Student: The target is the chemotaxis protein CheY from Sphingobium: MAELPRILLVEDDSRVAARIADMLEEADYAVDGPYATLADGMAALATRFPAGAVLDLALRGSDAGLLADDLDAYGIPYVFCSGAARHAVTGTHPHTPVLTKPDGIRDIIGTLDRLMH

The starting binder is a nanobody: QVQLVESGGGLVQAGGSLRLSCAASGRTSSLIAMGWFRQAQGKEREFVATILWVRDPTYYTNSVKGRFTISRDDATNTVYLQMNSLKPEDTAIYYCAALPRGRSGEISLAESYAYWGQGTQVTVSS

Folding the sequences together gives this model.
Amino acid sequence: MAELPRILLVEDDSRVAARIADMLEEADYAVDGPYATLADGMAALATRFPAGAVLDLALRGSDAGLLADDLDAYGIPYVFCSGAARHAVTGTHPHTPVLTKPDGIRDIIGTLDRLMH
Amino acid sequence: QVQLVESGGGLVQAGGSLRLSCAASGRTSSLIAMGWFRQAQGKEREFVATILWVRDPTYYTNSVKGRFTISRDDATNTVYLQMNSLKPEDTAIYYCAALPRGRSGEISLAESYAYWGQGTQVTVSS
Repeated sequence: MAELPRILLVEDDSRVAARIADMLEEADYAVDGPYATLADGMAALATRFPAGAVLDLALRGSDAGLLADDLDAYGIPYVFCSGAARHAVTGTHPHTPVLTKPDGIRDIIGTLDRLMH
Repeated sequence: QVQLVESGGGLVQAGGSLRLSCAASGRTSSLIAMGWFRQAQGKEREFVATILWVRDPTYYTNSVKGRFTISRDDATNTVYLQMNSLKPEDTAIYYCAALPRGRSGEISLAESYAYWGQGTQVTVSS
């Protein structure tokens, strides 16, 4: 019996995190998180390898680049969510989709499905 | 297409030490972690320790922390388990396991690992 694919969610805005978690669960994904900090997201990844991930680009005082590098090394697909259309991390990760908050979040499931399949 | 070969098991008195080795061969460039599980007679296979390739963090089951140390030699694709202060309850078959890129799971769950060695017996007498 296959378990639901698990998605790592790192987002420090609690309202956005709750909305994304609800969307993921409605689409039959299990949610690992949400985690509000880069450190907690990296700690979760260290012991648990998700099927995919959703990363906020602008985590307070840090960026998702370190976590994105780890996900790349582990071969785990992921998307960025951003309040702005451009961020320095997207320049170093040019093939990773970026979904602009708040409207772009509605595309999160379709985007994850494409990356994971 | 990864083969894992364990060595270093044997019989040892309580309080003693053993060092297990696991050499990986084949398509090893896809590996992102290697670790050790053990299975005592009549029990389920349980997690012992794992080392990840990304920055070499190490993880241990609670009962071996401070006594066991996992390490790796990147040049030879070999992982070691140094087992000190051995106790009779450490008696088990020890299995090496490897985790390739792109696989979901948890490092403490045996089903997360794609490749396994044949095991090496460790017996700790009182």

How does it sit?

Tutor: These structures and outcomes are all computed; no binder here has been made or tested. Numbering runs sequentially along each chain.

The binder's CDR3 makes backbone hydrogen bonds from G102, G105 and I107 to target Y74, F49 and T47, respectively. Binder I32, L52, L99 and I107 surround target F49, while I32 and V54 meet target Y74. Binder R55 and E106 form salt bridges with target D70 and R48.

Student: Could S104->N with I107->N give the binder a tighter hold?

Tutor: No, a far looser one is predicted. Originally, S104 rests against target P50 and A51, and I107 against T47 and F49. The mutant has no reliable pose, but polar asparagine may be a poor partner for the F49 ring.

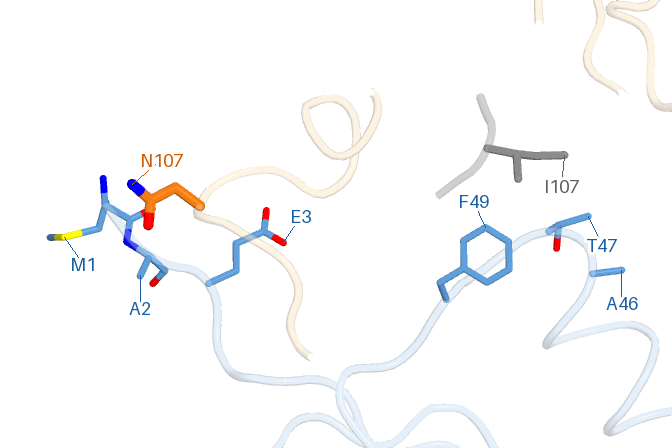
I107->N is overlaid on the earlier pose near target T47 and F49, with the old side chain gray, the new orange and target residues blue. In every panel, a dashed line is a polar contact in that particular model; the discussion ignores those that don't recur across predictions.

Student: Can the V54->T, S104->G mutant out-bind the starting design?

Tutor: No, it is predicted to fall far short, and cannot be placed with confidence. Threonine adds a hydroxyl where valine meets target Y74, and glycine removes the side chain beside target P50 and A51. Either could be responsible.

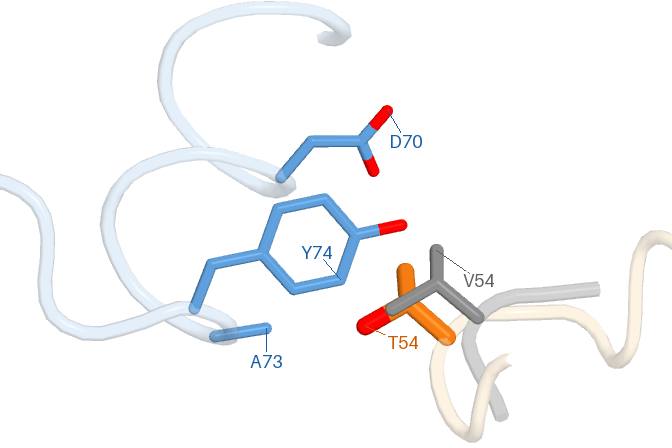
V54->T is shown near target D70, A73 and Y74.

Student: Would G102->D with S104->H be a gain or a loss for binding?

Tutor: A large predicted loss, with no trustworthy pose. G102 bonds to the backbone of target Y74, and S104 lies against target P50 and A51, so larger side chains may crowd this close approach.

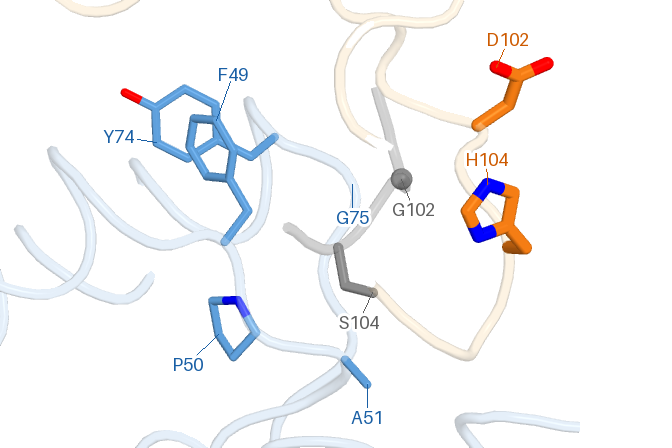
G102->D and S104->H are overlaid on the earlier pose near target P50, A51 and Y74.

Student: Does S104->P with E106->D help or hurt?

Tutor: It helps, by prediction, and this becomes the working design. P104 keeps target A51 but loses P50, while D106 still touches target R48 without the salt bridge. These contacts don't explain the gain, though proline may usefully stiffen the loop.

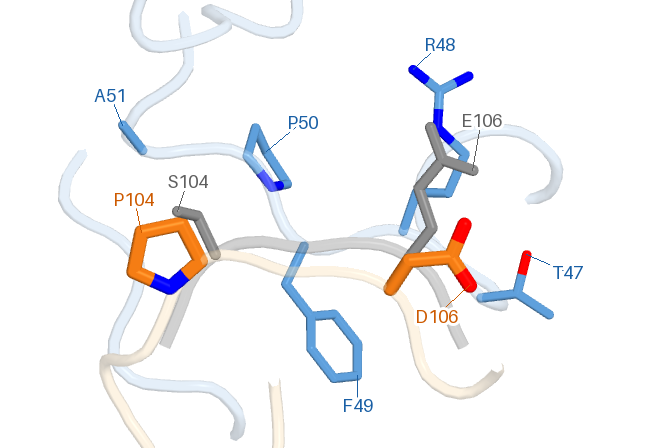
S104->P and E106->D appear beside target R48, P50 and A51.

Student: Could L52->P with Y59->W tighten the hold?

Tutor: No, the modelled hold is much looser and the pose uncertain. L52 only grazes target A46, F49 and Y74, and Y59 leans on target T47. Proline might distort the binder's strand, or tryptophan might be too bulky.

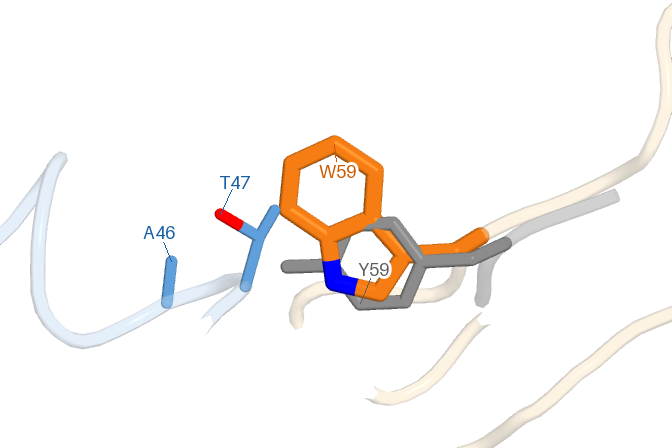
Y59->W is shown beside target A46 and T47.

Student: Can D106->E with I107->Y out-bind the working design?

Tutor: No, it falls short in the prediction. E106 regains the salt bridge to target R48, but Y107 loses target F49 and the backbone bond to T47, though it still touches T47. Binder Y59 also leaves T47. Tyrosine probably fits this spot less well than isoleucine.

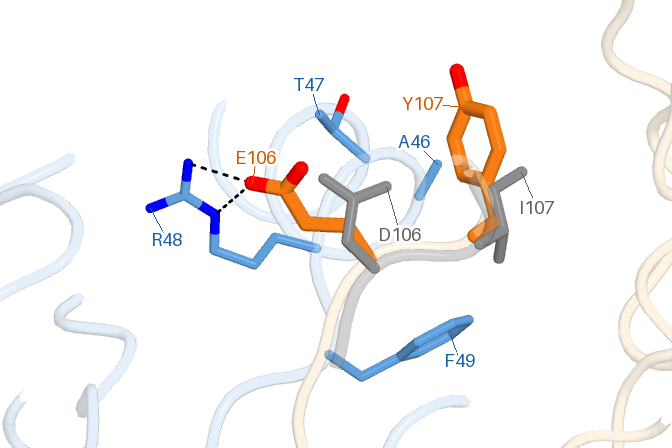
D106->E and I107->Y appear with target T47, R48 and F49.

Student: Would I32->V with L99->I be a gain or a loss?

Tutor: A predicted gain, and both mutations are kept. V32 still meets target F49 and Y74, and I99 still meets F49. Elsewhere, binder L52 settles against target A46, Y59 trades its T47 contact for a hydrogen bond to the A46 backbone, and D106 stops resting on target R48. Reshaping these hydrophobic side chains may seat the target's rings better.

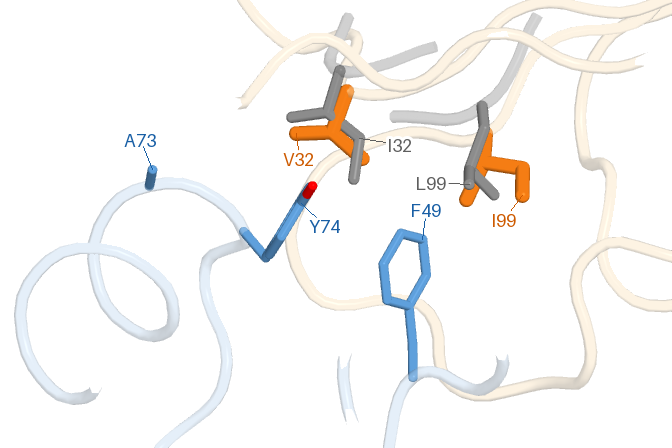
I32->V and L99->I are shown around target F49 and Y74.

Student: Does V54->R with R55->L help or hurt?

Tutor: It hurts predicted binding. R54 takes over the salt bridge to target D70, reaches D69 and A73, and adds a hydrogen bond to Y74. But L55 has no lasting contact, and binder I107 loses target F49. The new contacts apparently fail to repay those losses.

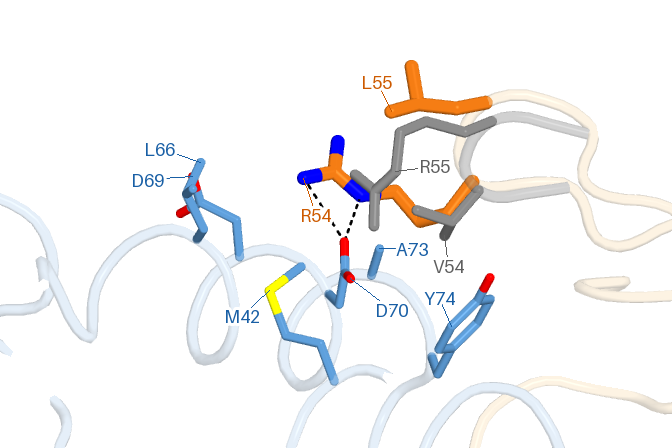
V54->R and R55->L appear near target D69, D70, A73 and Y74.

Student: Could W53->S with Y59->R give a tighter hold?

Tutor: Yes, a tighter hold is predicted, and both join the working design. W53 has no stable contact, and its serine replacement just brushes target Y74. R59 gives up tyrosine's contact and hydrogen bond with target A46 and only skims T47. The contacts leave this gain unexplained.

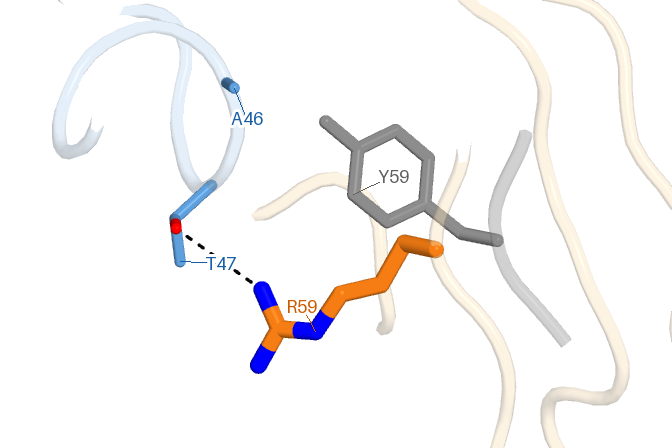
Y59->R is shown beside target A46 and T47.

Student: Can the D106->L, I107->S mutant out-bind that design?

Tutor: No, it is computed to fall far short, and the pose changes. In the working design, D106 forms a salt bridge with target R48, and I107 holds target T47 and F49. Afterwards, L106 lies against target M42 and A46, and S107 hardly reaches D70. Removing both a charge and a hydrophobic anchor may release the loop.

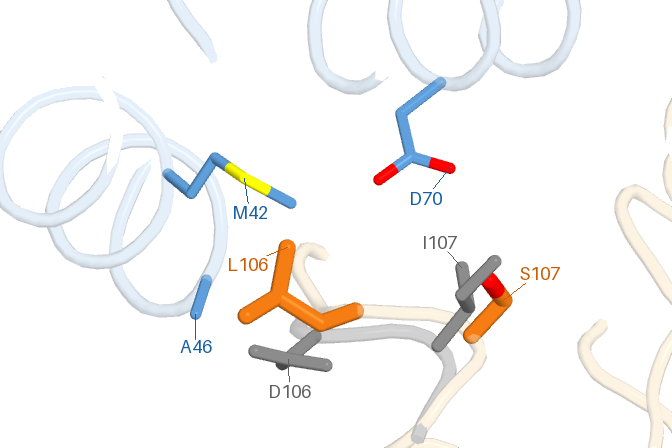
D106->L and I107->S appear near target M42, A46 and D70, with the old binder overlaid on the new pose.

Student: Would P57->L with G105->Y be a gain or a loss?

Tutor: A heavy predicted loss, without a dependable pose. P57 only grazes target A46, whereas G105 bonds to the backbone of target F49. A tyrosine may not fit there, although losing the proline could also matter.

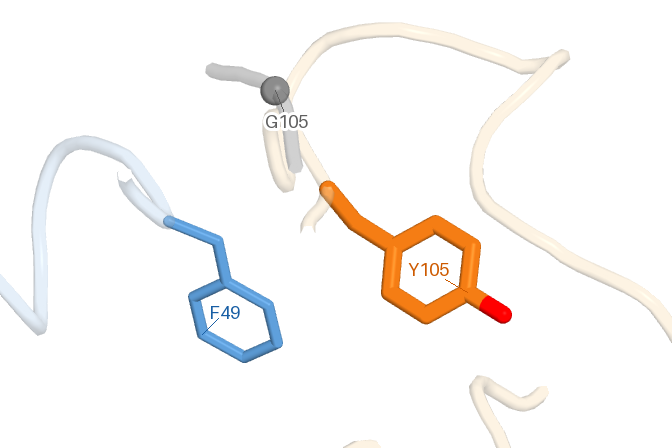
G105->Y is shown next to target F49.

Student: Does R101->N with G102->Y help or hurt?

Tutor: It hurts badly in the prediction. N101 loses arginine's hydrogen bonds to the backbone of target D72 and A73, and its contact with Y74 and G75. Y102 touches target F49, G75 and I76 and bonds to P50 and A51, but forfeits glycine's backbone bond to Y74. Binder V54 and R55 gain contact around target D70, while I99 leaves F49. The added ring may disturb the central fit.

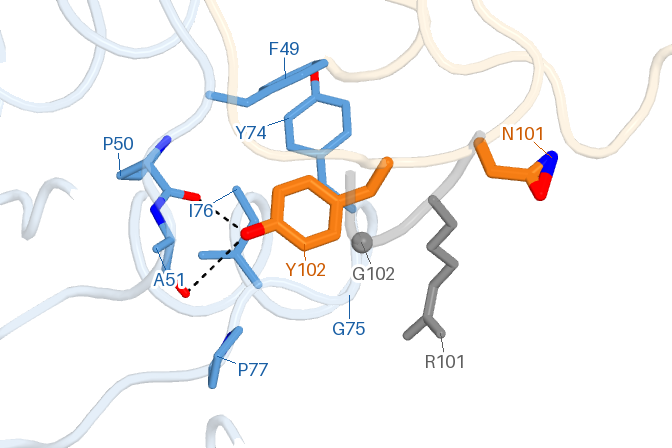
R101->N and G102->Y appear among target F49, P50, A51, Y74 and G75.

Student: Could R55->Y with R101->I tighten the hold?

Tutor: No, a looser hold is expected. Y55 merely brushes target D70, without the salt bridge. I101 stays against target Y74 and G75 but drops the bonds to D72 and A73. Either polar loss could contribute.

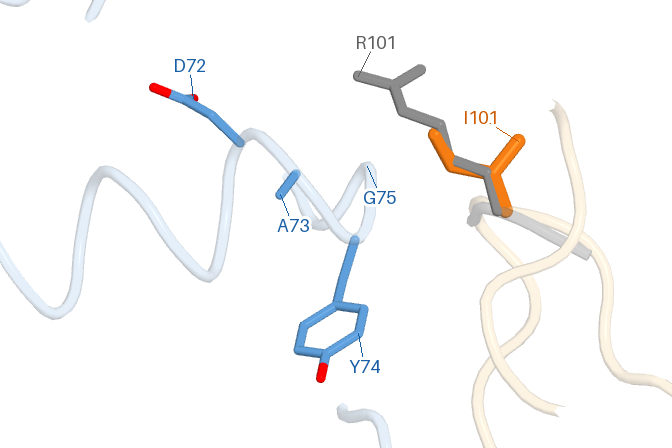
R101->I is shown with target D72, A73, Y74 and G75.

Student: Can V54->A with G105->M out-bind the working design?

Tutor: No, it is predicted to fall far short, with no convincing pose. Alanine offers target Y74 less surface than valine, and methionine adds bulk where glycine bonds to target F49. Both mutants replacing G105 fare poorly, suggesting tight space, though neither changes it alone.

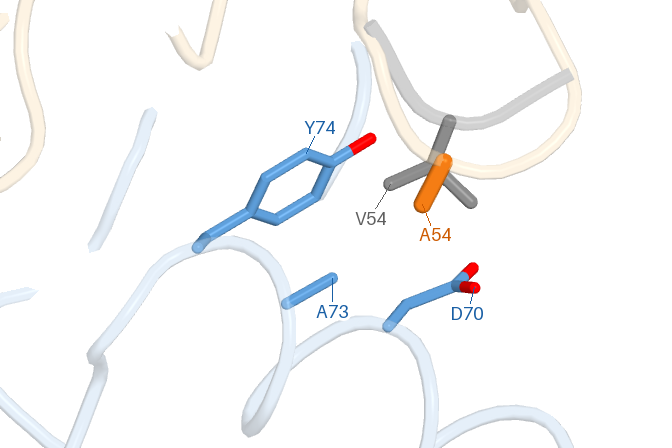
V54->A appears near target D70, A73 and Y74.

Student: Would D106->E with E111->S be a gain or a loss?

Tutor: Neither one, by prediction, so the working design stays. E106 keeps the salt bridge to target R48 and also lies against it, while binder position 111 has no lasting contact either way. This suggests that I107->Y is the costly partner in the earlier D106->E mutant.

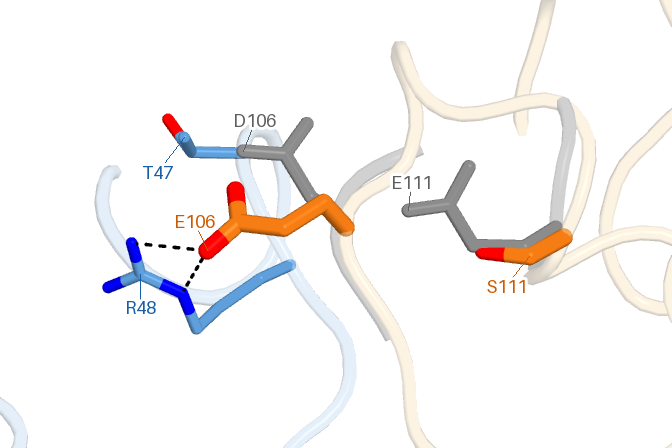
D106->E and E111->S are shown with target T47 and R48.

Student: Does R59->S with R101->S help or hurt?

Tutor: Neither; predicted binding is similar, and the mutations are not kept. Binder position 59 swaps a light touch on target T47 for one on A46. S101 loses the bonds to target D72 and A73 and only skims A73, Y74 and G75. Those bonds thus seem dispensable, casting suspicion on G102->Y and R55->Y in the other R101 mutants.

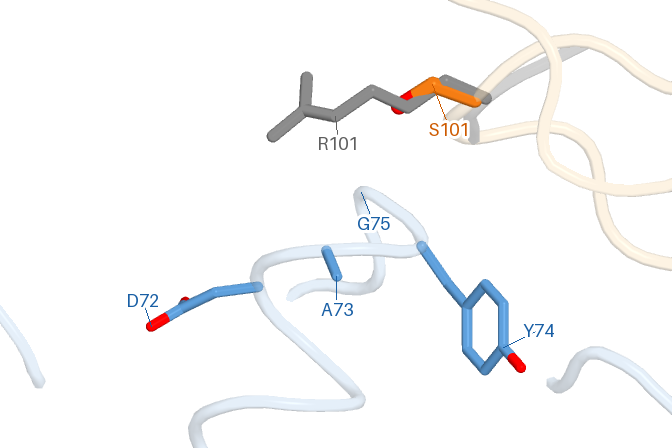
R101->S appears beside target D72, A73, Y74 and G75.

Student: Which design is best overall?

Tutor: The one carrying I32->V, W53->S, Y59->R, L99->I, S104->P and E106->D. It is predicted to bind far better than the start, with a confidently modelled interface: QVQLVESGGGLVQAGGSLRLSCAASGRTSSLVAMGWFRQAQGKEREFVATILSVRDPTRYTNSVKGRFTISRDDATNTVYLQMNSLKPEDTAIYYCAAIPRGRPGDISLAESYAYWGQGTQVTVSS

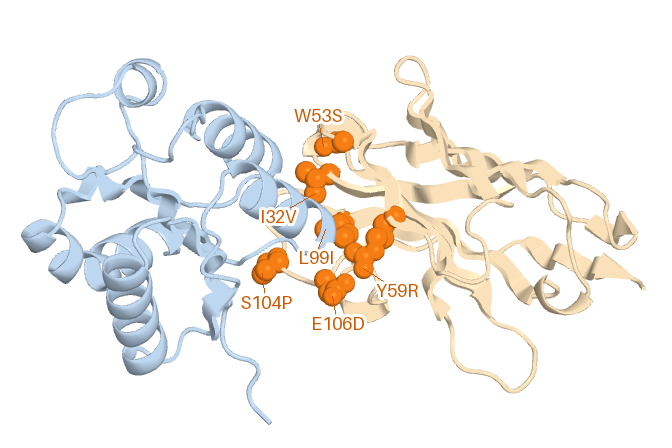
The final complex shows the target in pale blue and the binder in pale orange, with side chains changed from the start as orange spheres.

Student: What does this target want from a binder?

Tutor: The predictions favor aliphatic side chains around its two aromatic rings: binder V32, A33, L52, I99 and I107 around target F49, and V32 and V54 against target Y74. They favor a close CDR3 backbone, with G102, G105 and I107 bonding to target Y74, F49 and T47, and P104 beside target A51. For charge, they favor binder R55 opposite target D70 and either acidic residue at 106 opposite target R48. Binder positions 59, 101 and 111 seem more forgiving.

Because the mutations come in pairs, individual roles remain inferences. Still, the predictions argue against enlarging those glycines, putting polar residues or tyrosine at 107, replacing V54 or R55, and gaining new contacts at the expense of those with target F49.